Scientist: The binder covers a face of beta strands and adjoining loops on a bacterial ACT domain-containing protein.

The target: MKIKQISVFLENKPGHLSSICKLLADAQINIVTISLADTEDFGIVRLIVKEWEKAQQLLTDNGATVKVTELVAAEVEDKPGGLNKILEIIDSSHLNIEYMYAFTYRAKESAIMVFRFNNPEEAIALLSSKDVKVISEADLFAITE

The starting minibinder: MDRFEKLLEKMEKILEMLEEHEDEEDEEIIEPVEKFYEDVRTAKDINPEEVILLTDVLDFLEVIAEKQGLGDEYEKIFR

A model of the two together, with the target as the first chain:
């Protein structure tokens, strides 16, 4: 039920992000979702790709510093208060959301959010017990096809 | 608040540990991370984006520590 994210450290140099993306493109790896966090001194790009093992190896072989992180993907009702429902469930627990961001593709009538939790297994169990639809890796990438 | 301060304390200890075992290639990551740490530690106001970045930065410091055979030491500090 956990989703793999590739995080890449970006040196504060023009063109570093585009070179990472070029490596993936040359290897025919489609970037499904991307999130960039940048400071004056460095940046971090977060990538979701179907072929994450190949991407990890390729980027590492080309000198990038890479971390694989586990995320939880959940459907969020595409209505006012949809995200708040999930946040209230988490607030009633010991779990922490380290960060979250929207997934590029949507389910039929729902948005999809990806979350980094301090404990993803507990998060999956809790959300499922509260009738939140947690999305498997297979189902998530099926939406992108 | 307490969680942010705890993350900063962990980062400080990890950076001190890595400084003692520093590799030349790792300087391209450690040096800007040290500058980031100093900027965040001395800032008057807490920037939420910087708090989120602390998690990612600690992940990359773990990668470096594991490369240097310091994975167990990192784990003791982080947990």
């Amino acid at each position: 039920m956990k989703i793999k994210q590739i995080s890449v450290f970006l040196e504060n140099k023009p063109g570093h992000l585009s070179s990472i993306c070029k490596l993936l493109a040359d290897a025919q790896i489609n970037i499904v979702t991307i999130s960039l966090a940048d400071t004056e001194d460095f940046g971090i790009v977060r990538l979701i790709v179907k072929e994450w093992e190949k991407a990890q190896q390729l980027l590492t072989d080309n000198g990038a510093t890479v971390k694989v992180t586990e995320l939880v993907a959940a459907e969020v009702e595409d209505k006012p208060g949809g995200l708040n429902k999930i946040l209230e469930i988490i607030d009633s627990s010991h779990l922490n959301i380290e960060y979250m961001y929207a997934f590029t593709y949507r389910a039929k009538e729902s948005a999809i959010m990806v979350f980094r939790f301090n404990n993803p297994e507990e998060a999956i169990a809790l959300l499922s017990s509260k009738d939140v639809k947690v999305i498997s890796e297979a189902d998530l990438f099926a939406i992108t096809e | 608040m307490d969680r942010f301060e705890k993350l900063l304390e962990k980062m400080e200890k990890i950076l001190e540990m890595l400084e003692e075992h520093e590799d030349e290639e790792d300087e391209e990551i450690i040096e800007p991370v040290e500058k980031f740490y100093e900027d965040v530690r001395t800032a008057k106001d807490i920037n939420p984006e910087e708090v989120i970045l602390l998690t990612d930065v600690l992940d990359f410091l773990e990668v470096i520590a594991e490369k240097q055979g310091l994975g167990d030491e990192y784990e003791k500090i982080f947990r």

What does that surface offer?

Colleague: A hydrophobic patch, target Phe9, Phe42 and Ile44, bordered by charged residues and met by the binder's second and third helices. All structures and outcomes here are computed predictions, with no experimental confirmation.

Scientist: Binder Glu28 sits by target Glu11, Pro32 against Asp41 and Phe42, and Leu53 against Ala37 and Ile44. Is p.Glu28Arg + p.Pro32Arg + p.Leu53Val predicted to impair binding?

Colleague: No, it is left intact. Arg28 forms a salt bridge with target Glu11, Arg32 hydrogen-bonds to Asp41's backbone, and Val53 meets Thr39 and Ile44. Losses elsewhere may offset the gains. The starting design remains the baseline.

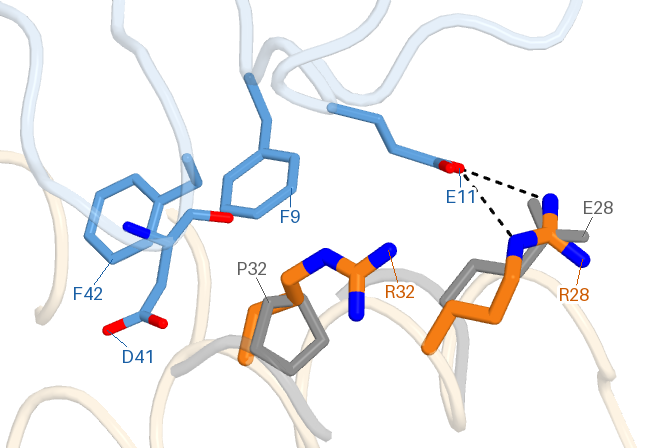
Binder p.Pro32Arg and p.Glu28Arg (old side chains gray, new orange) beside target Phe9, Glu11, Asp41 and Phe42 (blue). In every panel, a dashed line is a polar contact in that particular model; only those that persist from model to model count as bonds in the text.

Scientist: Binder Ile52 touches target Tyr99, and Phe60 nestles among Ser7, Val8, Phe9, Ile44, Thr65 and Val66. Does p.Ile52Trp + p.Phe60Tyr enhance predicted binding?

Colleague: No, it is greatly diminished, and the mutant cannot be placed reliably. Tryptophan's bulk or a buried tyrosine hydroxyl could be responsible.

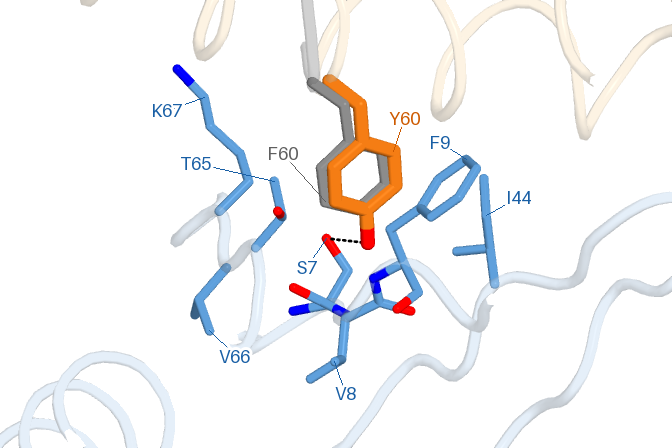
Binder p.Phe60Tyr near target Phe9, Ile44 and Thr65.

Scientist: Binder Leu53 and Asp56 both contact target Ile44, and Asp56 pairs with Arg46. Compare p.Leu53Arg + p.Asp56Trp with the baseline: which is predicted to bind more tightly?

Colleague: The baseline, by far. Arg53 reaches the backbone of target Asp38, and Trp56 lies against Ala37, Ile44, Arg46 and Tyr99. That apparently cannot replace a hydrophobic contact and a salt bridge.

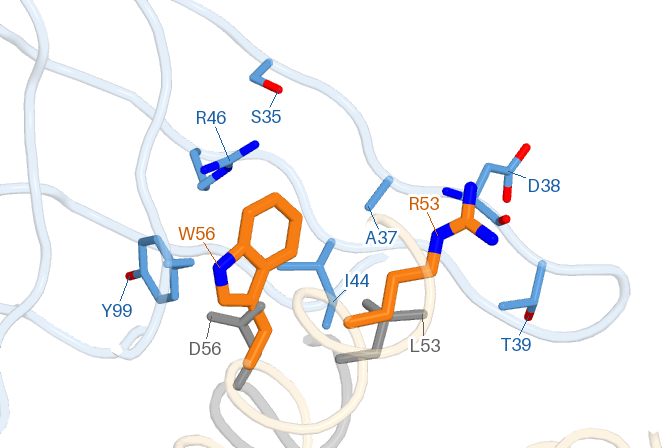
Binder p.Asp56Trp and p.Leu53Arg near target Asp38, Ile44 and Arg46.

Scientist: Binder Lys6 has no lasting target contact, Asp39 lies near the like-charged target Asp41, and Phe60 sits by Phe9 and Ile44. Is predicted binding better after p.Lys6Ile + p.Asp39Lys + p.Phe60Ile, or not?

Colleague: Better, yes, and this becomes the baseline. Ile6 makes no steady contact, Lys39 grazes target Glu40, and Ile60 rests on Phe9 and Thr65. Relieved repulsion or an easier fit at 60 may help, but the effects cannot be separated.

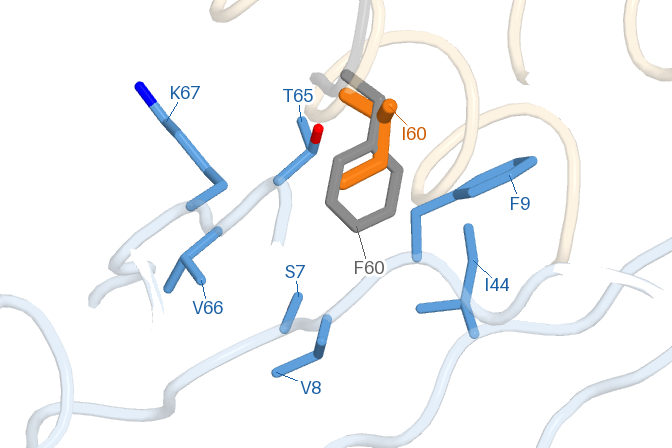
Binder p.Phe60Ile near target Phe9, Ile44 and Thr65.

Scientist: Binder Ile29 touches target Phe9 and Thr65, Leu53 touches Ala37, Phe42 and Ile44, and Asp56 pairs with Arg46. Assess whether p.Ile29Glu + p.Leu53Arg + p.Asp56Phe damages predicted binding.

Colleague: It does, severely, and no dependable arrangement emerges. Putting two charges on hydrophobic surface while removing a salt bridge is a plausible cause.

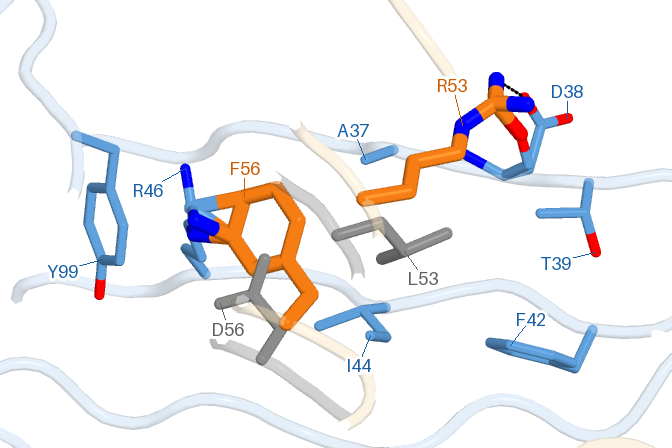
Binder p.Asp56Phe and p.Leu53Arg near target Phe42, Ile44 and Arg46.

Scientist: Binder Lys35 forms a salt bridge with target Asp41. True or false: with p.Lys35Arg, predicted binding falls below the baseline.

Colleague: False; it is about equal, so the baseline stays. Arginine keeps the bridge, suggesting either positive side chain serves.

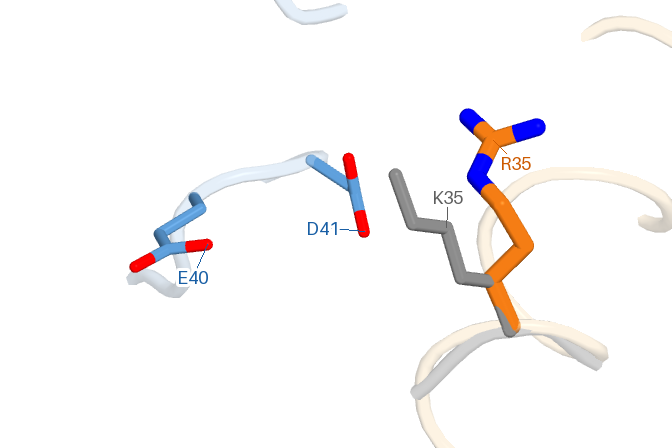
Binder p.Lys35Arg beside target Glu40 and Asp41.

Scientist: Binder Arg3, Lys35 and Glu62 pair with target Glu98, Asp41 and Lys67, respectively. Is p.Arg3Asn + p.Lys35Pro + p.Glu62Arg expected to impair binding?

Colleague: Yes, it is impaired. All three bridges go: Asn3 only brushes target Asn96, Pro35 brushes Asp41, and Arg62 faces the like-charged Lys67. Proline may also strain the helix.

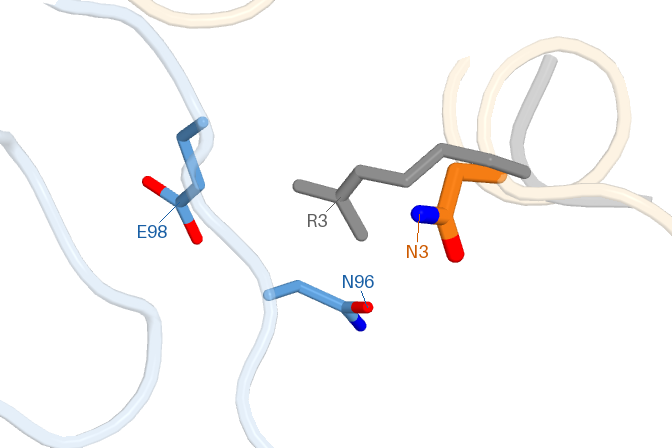
Binder p.Arg3Asn near target Asn96 and Glu98.

Scientist: Binder Phe36 lies against target Thr39 and Phe42. Does p.Phe36Trp enhance predicted binding?

Colleague: Yes, and it becomes the baseline. Trp36 keeps both contacts and adds target Asp41, which binder Lys39 now pairs with. The larger ring probably covers this loop more fully.

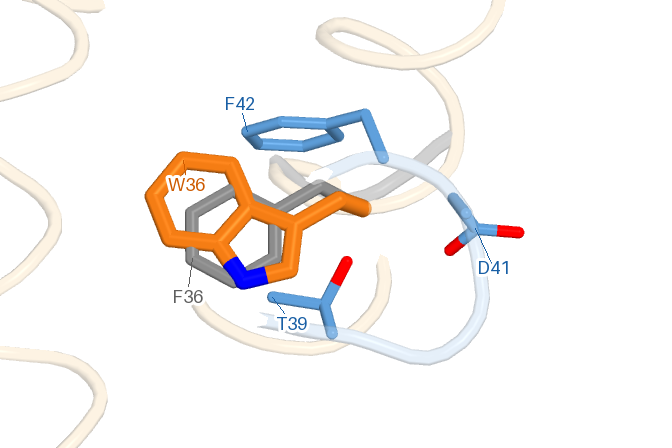
Binder p.Phe36Trp against target Thr39, Asp41 and Phe42.

Scientist: Binder Ile29 rests on target Phe9 and Thr65. Which is predicted to bind more tightly, p.Ile29Met or the baseline?

Colleague: The baseline. Methionine touches the same residues, so the contacts don't explain it. Isoleucine's stiffer, branched shape may fit better.

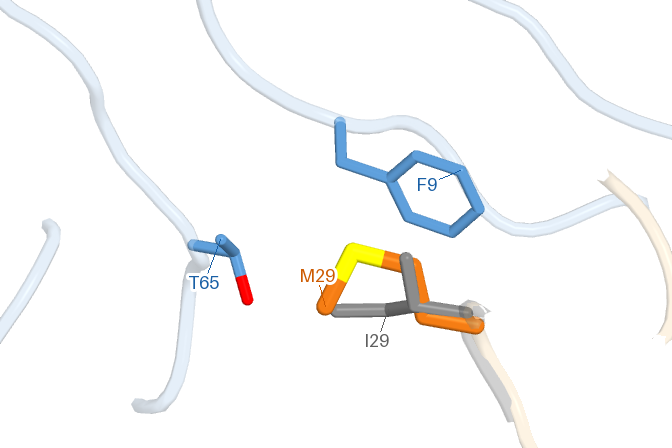
Binder p.Ile29Met against target Phe9 and Thr65.

Scientist: Binder Phe4 has no steady target contact, while Ile52 touches target Tyr99. Is predicted binding better after p.Phe4Asp + p.Ile52Ala?

Colleague: Not better; unchanged, so neither is kept. Asp4 stays off the interface and Ala52 still reaches target Tyr99, suggesting bulk at 52 is dispensable.

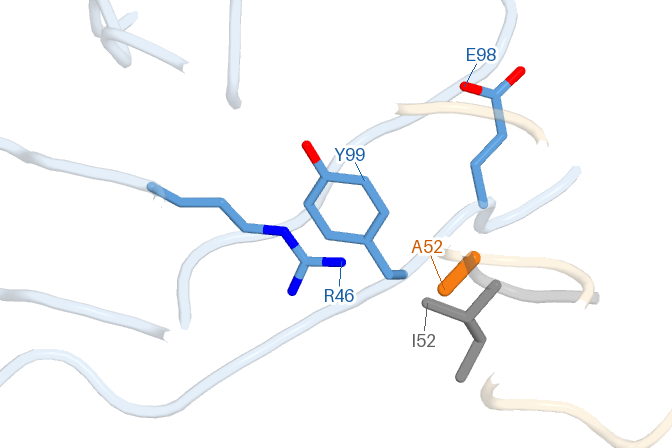
Binder p.Ile52Ala near target Arg46, Glu98 and Tyr99.

Scientist: Binder Arg3 pairs with target Glu98, Val57 touches Phe42, and Asp59 touches Lys67, hydrogen-bonds to Thr69 and pairs with Arg116. Assess whether p.Arg3Trp + p.Val57Ala + p.Asp59Val damages predicted binding.

Colleague: It does; binding suffers badly. Trp3 and Val59 stay against the target but form no salt bridges, and Ala57 hardly reaches Phe42. Lost charge pairing and thinner packing may both contribute.

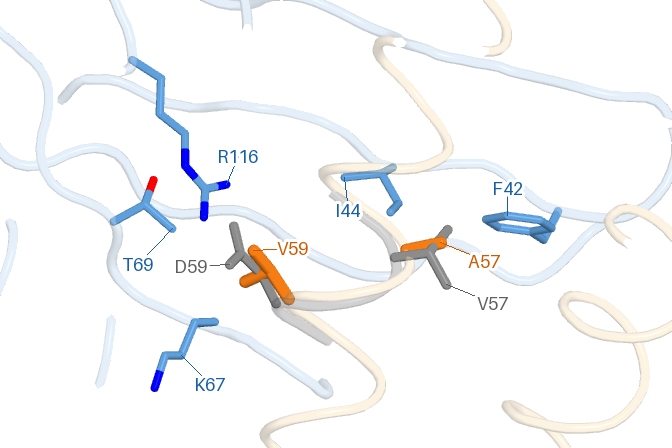
Binder p.Asp59Val and p.Val57Ala near target Phe42, Lys67, Thr69 and Arg116.

Scientist: Binder Ile52 touches target Tyr99, and Thr55 hydrogen-bonds to Glu98. True or false: with p.Ile52Ala + p.Thr55Val, predicted binding falls below the baseline.

Colleague: False; it is better, and this becomes the baseline. Ala52 keeps its contact, Val55 leans on target Glu98 and Arg116, and binder Asp56 gains a hydrogen bond to Tyr99. Since Ala52 appeared in a neutral mutant, valine may matter more, perhaps by meeting those side chains' nonpolar stems, but it is never tested alone.

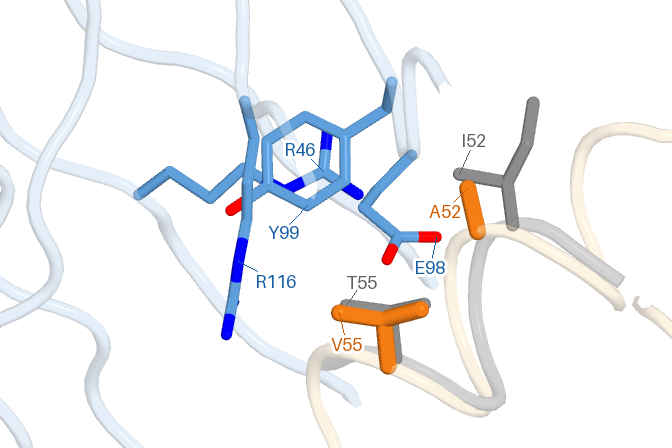
Binder p.Thr55Val and p.Ile52Ala near target Glu98, Tyr99 and Arg116.

Scientist: Binder Asp26 has no lasting target contact, and Pro32 touches target Asp41 and Phe42. Is p.Asp26Tyr + p.Pro32Ala predicted to impair binding?

Colleague: No, it is left intact, and the baseline stands. Tyr26 skims target Thr65 and Ala32 retains Phe42. Position 32 seems tolerant, since arginine there also came in a neutral mutant.

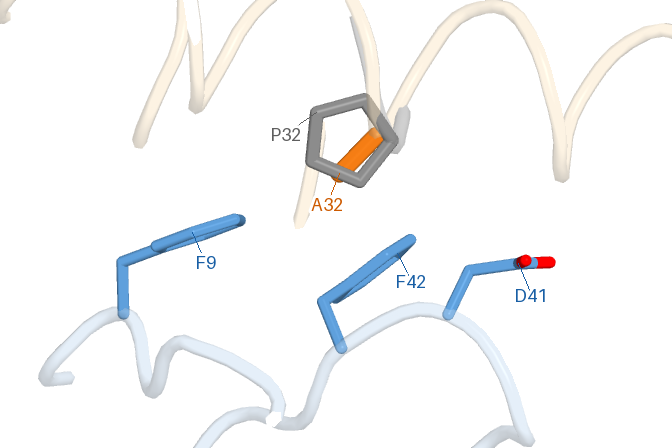
Binder p.Pro32Ala near target Phe9, Asp41 and Phe42.

Scientist: Binder Arg3 pairs with target Glu98, while Asp56 engages Ile44, Arg46 and Tyr99. Does p.Arg3Lys + p.Asp56Arg enhance predicted binding?

Colleague: No, it is diminished. Lys3 shifts to the backbone of target Ile97 and Glu98, and Arg56 meets Arg46, probably turning attraction into repulsion. Every mutant replacing Asp56 fares worse, though each carries other substitutions.

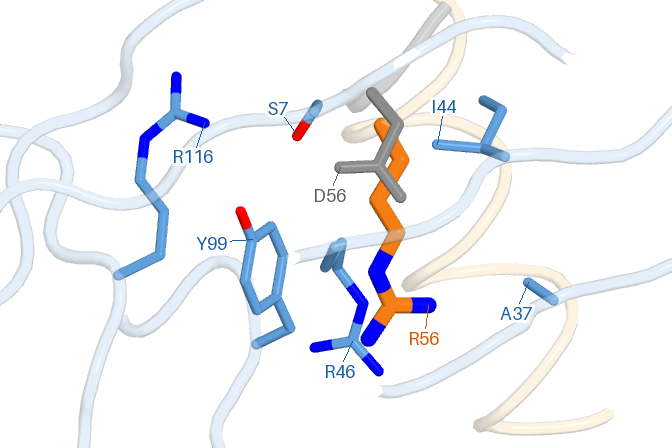
Binder p.Asp56Arg near target Ile44, Arg46 and Tyr99.

Scientist: Binder Ile29 touches target Phe9 and Thr65, and Val33 touches Phe9 and Phe42. Compare p.Ile29Glu + p.Val33Phe with the baseline: which is expected to bind more tightly?

Colleague: The baseline. Phe33 keeps both aromatic partners, but Glu29 loses target Phe9 and scarcely reaches Thr65. A charge likely suits that spot poorly, and the ring may crowd it.

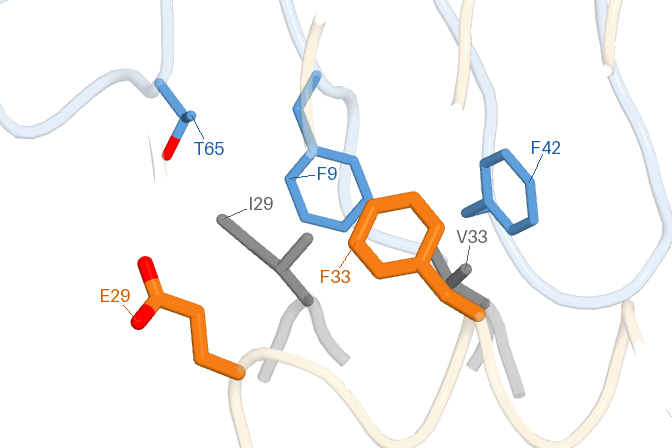
Binder p.Val33Phe and p.Ile29Glu near target Phe9, Phe42 and Thr65.

Scientist: Starting from those same contacts, is predicted binding better after p.Ile29Tyr + p.Val33Trp, or not?

Colleague: It's far worse. Trp33 touches target Phe9 and Phe42, but Tyr29 has no stable contact and binder Lys35 loses its bridge to Asp41. Two large rings may push the helix out of place.

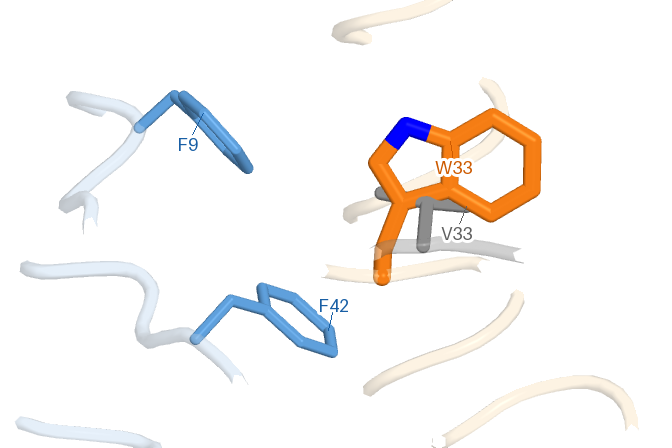
Binder p.Val33Trp against target Phe9 and Phe42.

Scientist: Which design comes out best?

Colleague: The one carrying p.Lys6Ile + p.Phe36Trp + p.Asp39Lys + p.Ile52Ala + p.Thr55Val + p.Phe60Ile. It is predicted to bind far better than the start, with a confidently modelled interface.

Its sequence: MDRFEILLEKMEKILEMLEEHEDEEDEEIIEPVEKWYEKVRTAKDINPEEVALLVDVLDILEVIAEKQGLGDEYEKIFR

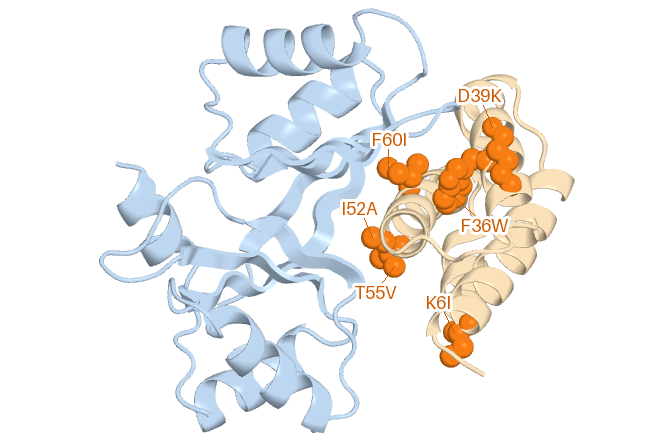
The final complex, target pale blue and binder pale orange, with side chains that differ from the start as orange spheres.

Scientist: What does this target want from a binder?

Colleague: The predictions favor compact hydrophobic side chains at binder 29, 33, 53, 57 and 60, covering target Phe9, Phe42, Ile44 and Thr65. They favor tryptophan at 36 over the target's Thr39–Phe42 loop, and valine at 55 alongside alanine at 52.

Around that core they favor matched charges: positive at binder 3 for target Glu98 and at 35 and 39 for the Glu40–Asp41 loop, and negative at 56, 59 and 62 for Arg46, Arg116 and Lys67.

They disfavor methionine at binder 29, charges at 29 or 53, large rings at 29 and 33, and losing those salt bridges. Only the substitutions to Trp36, Met29 and Arg35 are tested singly, so the rest is inferred from combinations.